# Fitting a minibinder to an HTH cro/C1-type protein

The binder covers a broad, mostly helical surface of an HTH cro/C1-type domain-containing protein from Acidobacteriota. Leucines, isoleucines, valines and phenylalanines lie among charged side chains and exposed loop backbone. The binder has 65 residues and three helices.

Target sequence: MTDKVKELRKSKGLTQKEFADILGININTVAQAESYRQNYTIKLLRKISEKFNVPMRWFFDEPGDLDDTGVYKILDRFDYKKKTKVKEIVERLDKAEIDDIDVIIQLLDKLTRK

Starting binder: SRILRQLRSLARNVGNPLARRYVRKAISIVEMMERDGTKDPDVAGLVKENIAKVTVLVFYDAANS

Computed backbone of the complex, before any changes:
Amino acid sequence: MTDKVKELRKSKGLTQKEFADILGININTVAQAESYRQNYTIKLLRKISEKFNVPMRWFFDEPGDLDDTGVYKILDRFDYKKKTKVKEIVERLDKAEIDDIDVIIQLLDKLTRK
Amino acid sequence: SRILRQLRSLARNVGNPLARRYVRKAISIVEMMERDGTKDPDVAGLVKENIAKVTVLVFYDAANS
Repeated sequence: MTDKVKELRKSKGLTQKEFADILGININTVAQAESYRQNYTIKLLRKISEKFNVPMRWFFDEPGDLDDTGVYKILDRFDYKKKTKVKEIVERLDKAEIDDIDVIIQLLDKLTRK
Repeated sequence: SRILRQLRSLARNVGNPLARRYVRKAISIVEMMERDGTKDPDVAGLVKENIAKVTVLVFYDAANS
């Protein structure tokens, strides 16, 4: 994520000081993040996202990540019964509060212990 | 936290390197939320998206093992 923020700053042609000034933050915050001494907070990432009109997910995307198209291609290789079960689990994940997903994580762990 | 303990156990047990990568990403994001004391909806959604990818891959591997 820090490399993504630095990439964004450079793509706009901004110095660390100019970037900090636009965000209303101390230049030391930018310098420490770019030297990997301290990560940006989520609140600061939100501010960057809003100021530069970049979706929050972009900061967490990495080369080689499976996108939605790749996921659907895998799903298409399942038989109907398994595809339906996997889709049900994914829908429950989407609707659940983050604190309530532990049951699904436990299921996955159990399936992998073989 | 309980979620982190469960995710770390899953990371140790999943054999698929791609699935393990998504488990580790989910761990990293949860650690950020807990450290910062913030549950940003889009960031929480990213955790769930990574776990959804793990789900698909775990079921795929189970079918082909």

All structures and binding changes here are computed, and none is measured in a laboratory. Each step modifies the reference, the best design so far, and is compared with it. Substitutions are always in the binder, and the residues they contact are the target's.

## Around the target's C-terminal helix

Step 1. Binder L18 in helix 2 only grazes the target's G64, while V58 in helix 3 rests against L108, L111 and T112. If L18F + V58W were the only difference from the reference, would predicted binding remain the same?

Result: Yes, about the same, and the reference stays. Phenylalanine finds no lasting partner, and tryptophan keeps L111 and T112 but loses L108. The added bulk apparently brings no better fit.

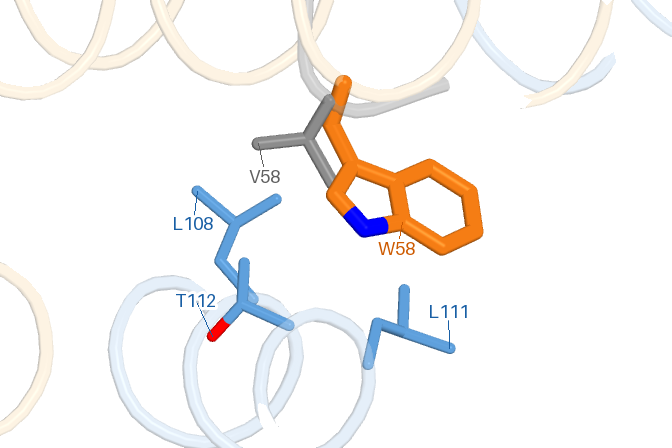
V58W beside target L108, L111 and T112, with the old side chain gray, the new one orange and target residues blue. In every panel, a dashed line is a polar contact in that particular model; some don't hold up in repeat predictions, and the text doesn't count them.

Step 2. Binder Q6 in helix 1 lies against the target's D102, I105 and Q106. Would Q6L disrupt predicted binding?

Result: No, it enhances it, and this design becomes the reference. Leucine keeps the same neighbours, but its medium-sized, nonpolar side chain probably covers I105 more favorably than a polar amide does.

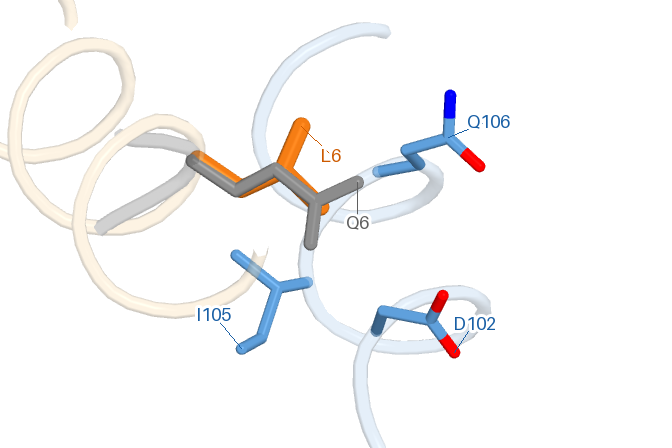
Q6L with target D102, I105 and Q106.

Step 3. Binder M33 in helix 2 touches the target's I42. Does M33V show enhanced predicted affinity over the reference?

Result: No, it is diminished, so M33 stays. Valine still reaches I42, but binder K39 loses contact with target I98. A short, beta-branched residue may fill this space less well and is generally less comfortable in a helix.

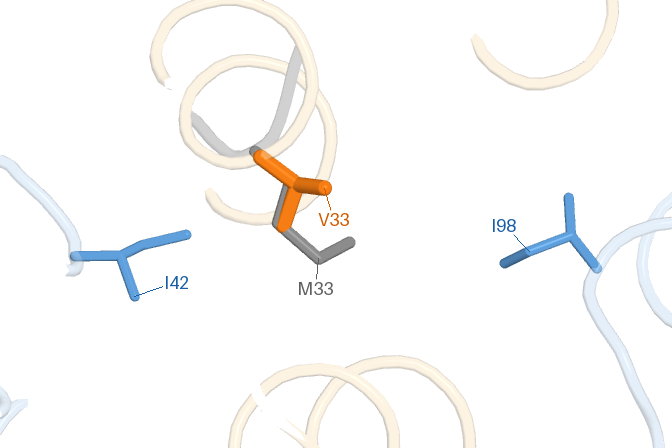
M33V with target I42 and I98.

Step 4. In binder helix 1, L7 touches the target's I105 and N13 hydrogen-bonds to D109. Binder loop residue D40 touches I42 and forms a salt bridge with R46. Should we expect L7M + N13T + D40N to leave binding intact, or change it?

Result: Leave it intact, by prediction, and the reference holds. Methionine keeps I105, and threonine keeps the D109 bond while reaching T112 and R113. Neutral asparagine gives up the salt bridge, so gains and losses may cancel.

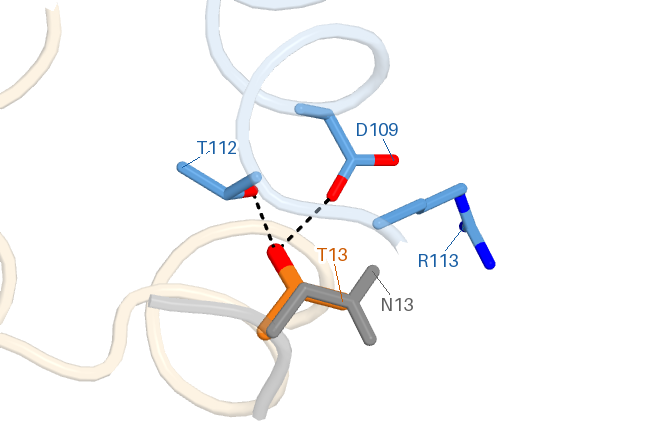
N13T with target D109, T112 and R113.

Step 5. Binder I3 in helix 1 sits against the target's acidic D99, and A62, near the binder's C-terminus, has no regular partner. Does I3K + A62L gain or lose predicted affinity?

Result: It gains affinity and becomes the reference. Lysine forms a salt bridge with D102 and hydrogen-bonds to the backbone of I98, while leucine reaches L111. Either the charge pairing or the added nonpolar contact could be responsible.

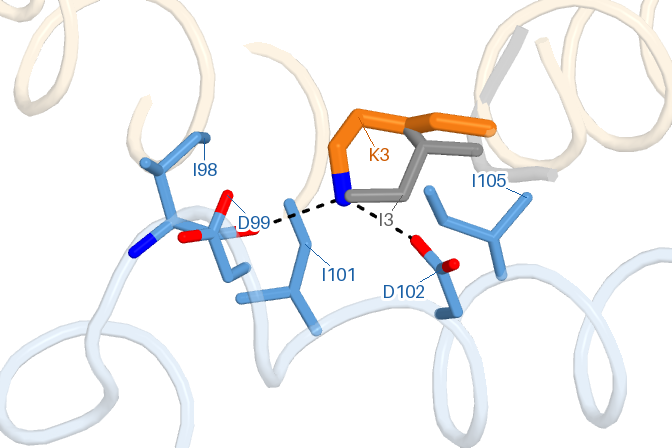
I3K with target I98, D99, I101, D102 and I105.

## Loops and helix ends

Step 6. Binder R21 in helix 2 meets a target loop, hydrogen-bonding to the P63 backbone, touching G64 and pairing with D65. Should R21W be considered a gain-of-binding variant?

Result: No, it is predicted to be neutral, and R21 stays. Tryptophan trades those interactions for contact with E62, which suggests that the arginine's polar bonds are replaceable.

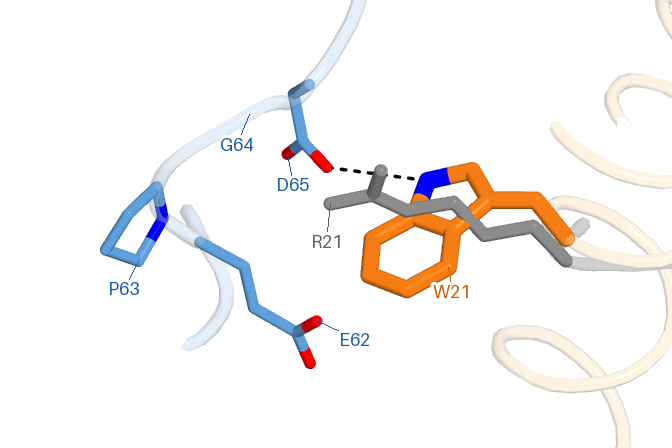
R21W with target E62, P63, G64 and D65.

Step 7. In the binder's loop regions, T38 touches the target's I42 and L62 touches L111. With T38E + L62W as the only difference, would predicted binding remain the same?

Result: Yes, roughly, so neither is kept. Glutamate extends to K43 without forming a salt bridge, and tryptophan finds only L111. These positions seem to accept larger residues without profiting from them.

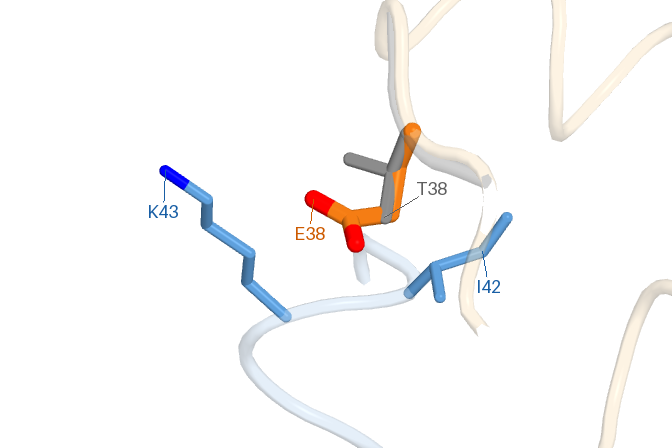
T38E with target I42 and K43.

Step 8. Binder K3 bonds to the target's D102 and I98. Binder D36 in helix 2 touches T41 and bonds to the I42 backbone. Binder Y60 in helix 3 lies against I74, R77 and F78, hydrogen-bonding to R77. Would K3M + D36E + Y60D disrupt predicted binding?

Result: No, it enhances it, and all three enter the reference. Methionine exchanges polar bonds for nonpolar contact with I98 and I101. The longer glutamate also bonds to the K43 backbone, and aspartate forms a salt bridge with R77. Each is plausible chemistry, but this step cannot divide the credit.

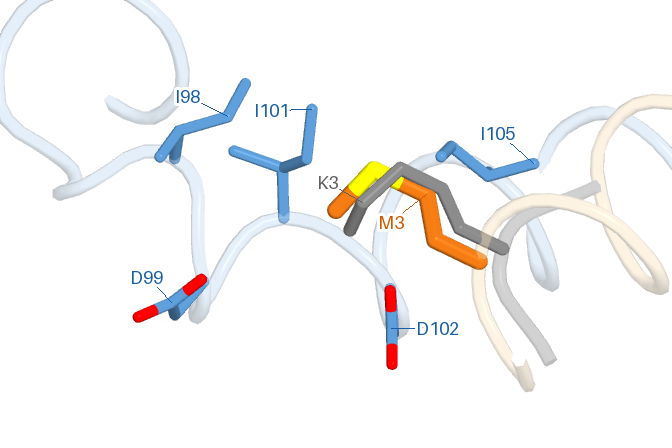
K3M with target I98, D99, I101, D102 and I105.

## Helix 3 and its surroundings

Step 9. Binder T38 touches the target's I42. In binder helix 3, K48 hydrogen-bonds to the backbones of L93, D94 and A96, and T55 lies against I89 and L108. Does T38Y + K48V + T55N show enhanced predicted affinity?

Result: No, it is greatly diminished, and the reference stands. Tyrosine adds K43, asparagine loses I89, and valine touches L93, I98 and I101 but cannot make lysine's bonds. Lysine probably caps the exposed carbonyls where a target helix ends. Losing that cap may be costly, though the other substitutions could contribute.

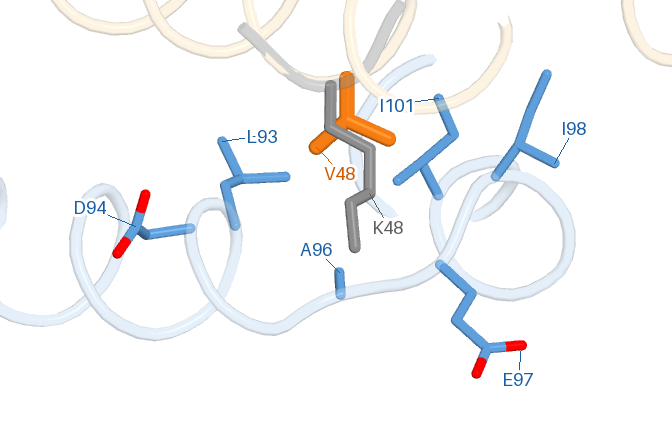
K48V with target L93, D94, A96, E97, I98 and I101.

Step 10. Binder L6 touches the target's D102, I105 and Q106, binder L18 now touches L66, and binder D60 pairs with R77. Should we expect L6V + L18V + D60E to leave binding intact, or change it?

Result: Change it, for the worse in the prediction, so none is kept. Glutamate preserves the salt bridge, while the valines lose D102 and L66 respectively. Shortening the leucines is a likely cause, though it is not isolated.

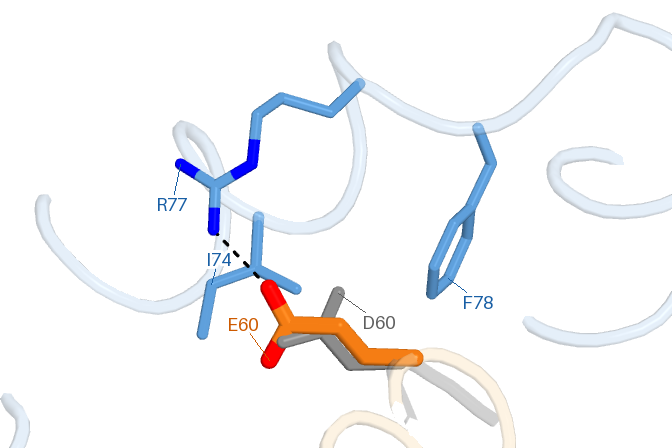
D60E with target I74, R77 and F78.

Step 11. Binder M3 rests on the target's I98 and I101, and I29 in binder helix 2 rests on F60. Does M3K + I29L gain or lose predicted affinity?

Result: Neither; it is conserved, and the reference stays. Lysine recovers its bonds to D102 and I98, and leucine keeps F60. Position 3 seems to accept either chemistry, hinting that step 8 owes more to its other substitutions.

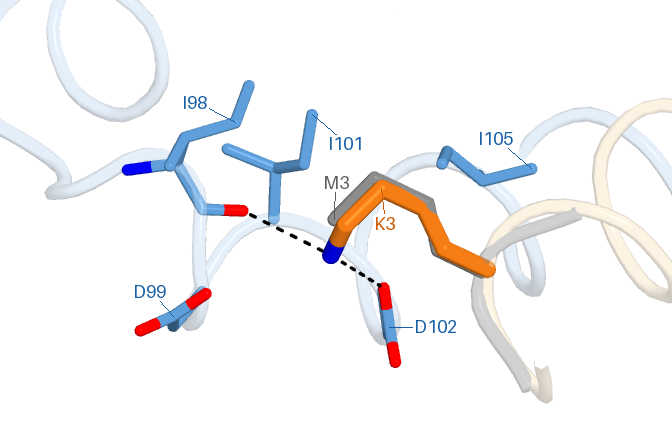
M3K with target I98, D99, I101, D102 and I105.

Step 12. Binder R21 bonds to the target's G64 backbone and D65, and binder K48 to the backbones of L93, D94 and A96. Should R21T + K48F be considered a gain-of-binding variant?

Result: No, predicted binding falls sharply, and both are dropped. Threonine has no consistent partner, and phenylalanine touches L93, A96 and I101 without hydrogen bonds. Since position 21 tolerates tryptophan, suspicion again falls on removing K48.

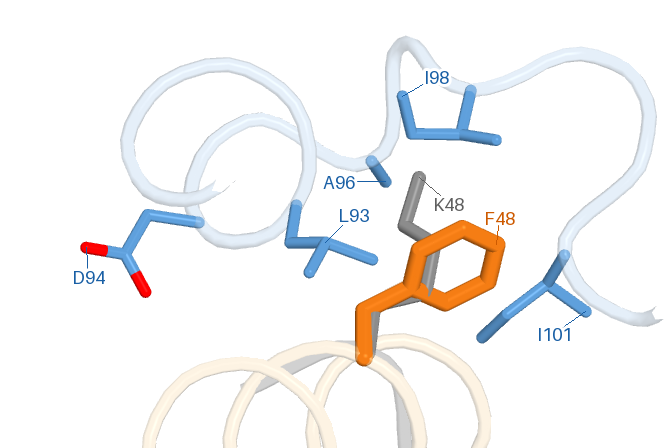
K48F with target L93, D94, A96, I98 and I101.

Step 13. Binder A52, midway along helix 3, faces the target's V90. If A52P were the only difference, would predicted binding remain the same?

Result: No, it would decrease greatly, so A52 stays. Proline touches V90 and L93, but binder K48 loses its hold on L93. Lacking a backbone amide hydrogen, proline probably distorts the helix.

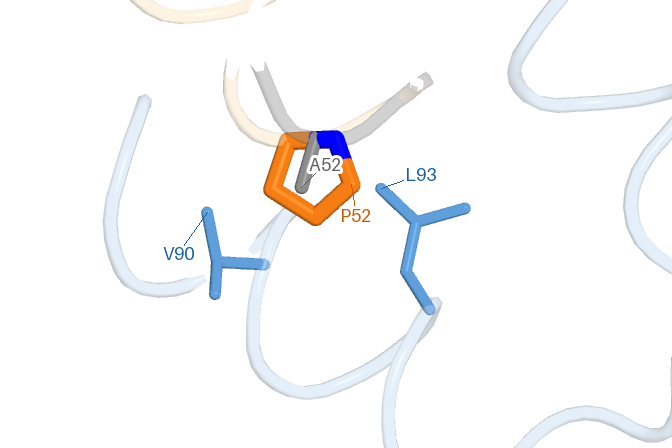
A52P with target V90 and L93.

Step 14. Binder I51 in helix 3 sits against the target's L93. Would I51Y disrupt predicted binding?

Result: Yes, severely, and I51 stays. Tyrosine adds I104, I105 and L108, even bonding to target backbone, yet binder A52 loses V90 and binder V58 loses L111. The large ring may wedge the helices apart, so more contacts at one position need not mean a better interface.

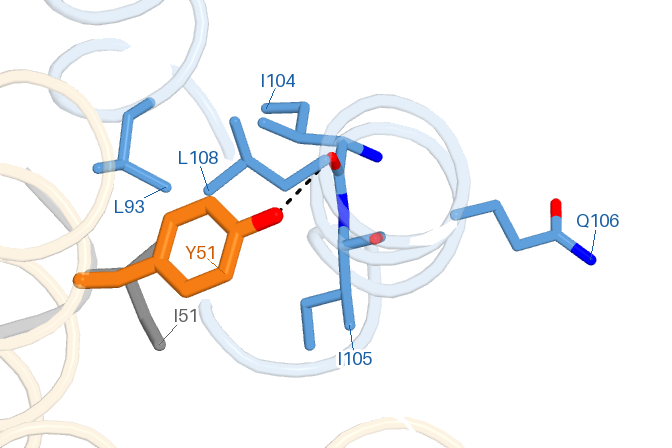
I51Y with target L93, I104, I105, Q106 and L108.

## Nonpolar contacts across the interface

Step 15. Binder I29 rests on the target's F60. Does I29L alone show enhanced predicted affinity?

Result: No, it is comparable, and I29 stays. Leucine touches the same ring, which apparently accepts either branching pattern. This supports reading M3K in step 11 as neutral too.

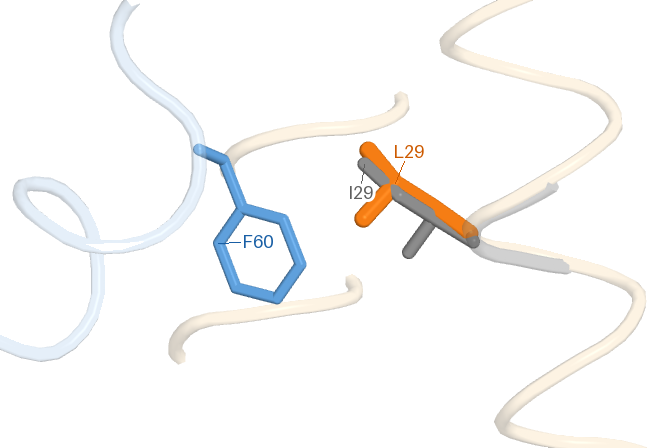
I29L with target F60.

Step 16. Binder L10 in helix 1 lies against the target's L108 and D109. Should we expect L10I to leave binding intact, or change it?

Result: Leave it intact, as modelled, with no new reference. Isoleucine keeps both partners, probably because it offers similar nonpolar bulk.

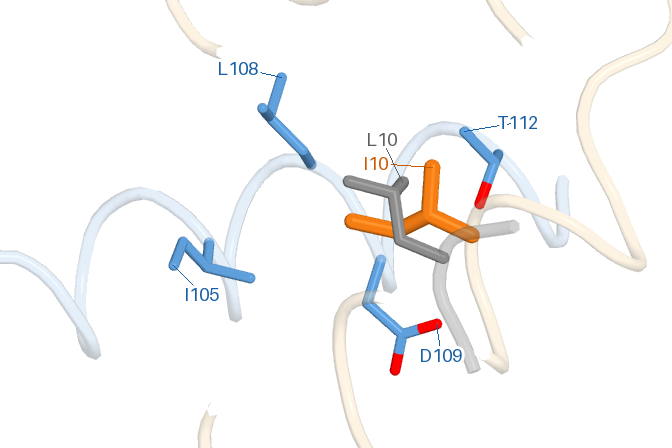
L10I with target I105, L108, D109 and T112.

Step 17. Binder E36 touches the target's T41 and bonds to the backbones of I42 and K43. Binder F59 in helix 3 nestles among F78, K82, K85, V86, I89 and L111. Does E36H + F59Y gain or lose predicted affinity?

Result: It loses affinity and is set aside. Histidine retains only T41, whereas tyrosine keeps every neighbour. The lost backbone bonds are the visible explanation, but placing a hydroxyl in a largely nonpolar pocket could also cost.

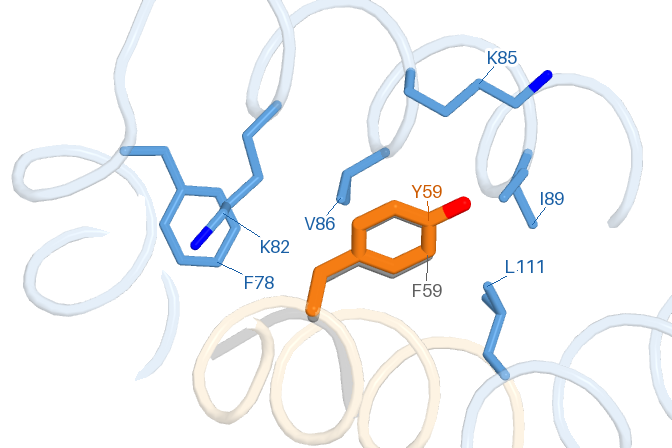
F59Y with target F78, K82, K85, V86, I89 and L111.

Step 18. Binder L7 in helix 1 touches the target's I105. Should L7E be considered a gain-of-binding variant?

Result: No, predicted binding is neutral, and L7 stays. Glutamate still touches I105, perhaps through its nonpolar stem while its charge faces water.

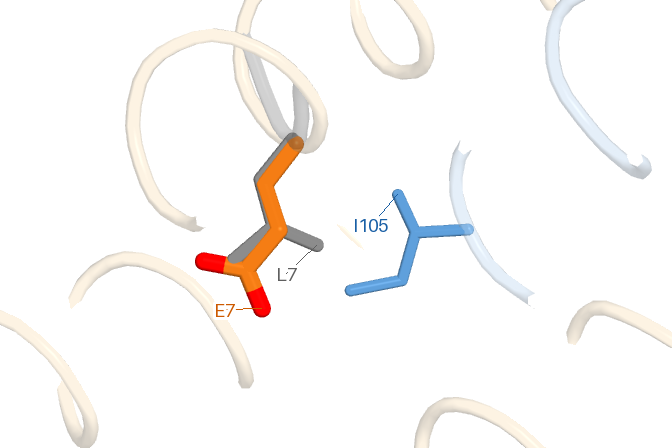
L7E with target I105.

Step 19. Binder L6 touches the target's D102, I105 and Q106, and L57 in binder helix 3 touches L66. With L6F + L57Q as the only difference, would predicted binding remain the same?

Result: No, it would decrease, and the reference holds. Phenylalanine keeps leucine's partners, while glutamine only brushes L66 and I74. The weakened nonpolar contact or an oversized ring could be responsible.

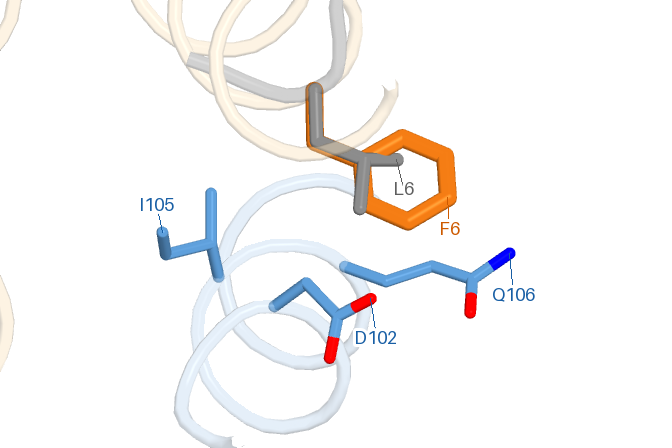
L6F with target D102, I105 and Q106.

## What the target wants

The best design comes from step 8 and carries I3M + Q6L + D36E + Y60D + A62L. Its modelled interface is confident, and its predicted binding is far better than that of the start.

Final binder: SRMLRLLRSLARNVGNPLARRYVRKAISIVEMMEREGTKDPDVAGLVKENIAKVTVLVFDDLANS

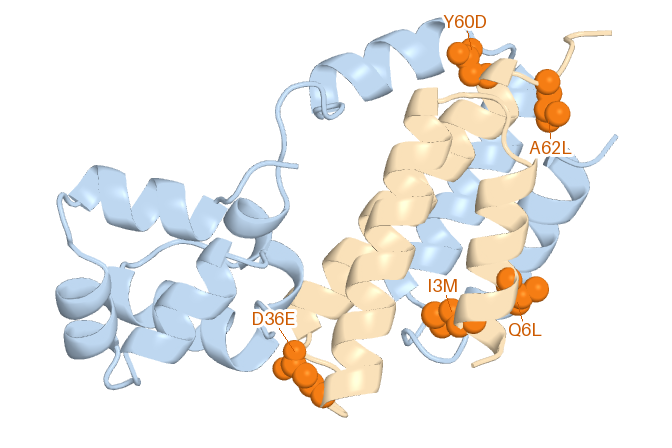
The final complex, with the target pale blue, the binder pale orange and side chains that differ from the start as orange spheres.

The predictions favor an unbroken binder helix 3, with compact I51 and A52 against the target's L93 and V90, and F59 in the pocket beside F78. They also favor lysine at binder position 48, bonded to the backbone around target D94, although it is only ever replaced alongside other residues.

Elsewhere, single substitutions support leucine at binder position 6 against target I105, and methionine at 33 against I42. Combined substitutions suggest glutamate at 36 for the backbone of target I42 and K43, and an acidic residue at 60 for R77. Binder positions 3, 7 and 21 accept quite different chemistry, while 10 and 29 take leucine or isoleucine.

The predictions argue most strongly against proline at binder position 52, a bulky ring at 51, and designs that trade K48's hydrogen bonds for nonpolar contact.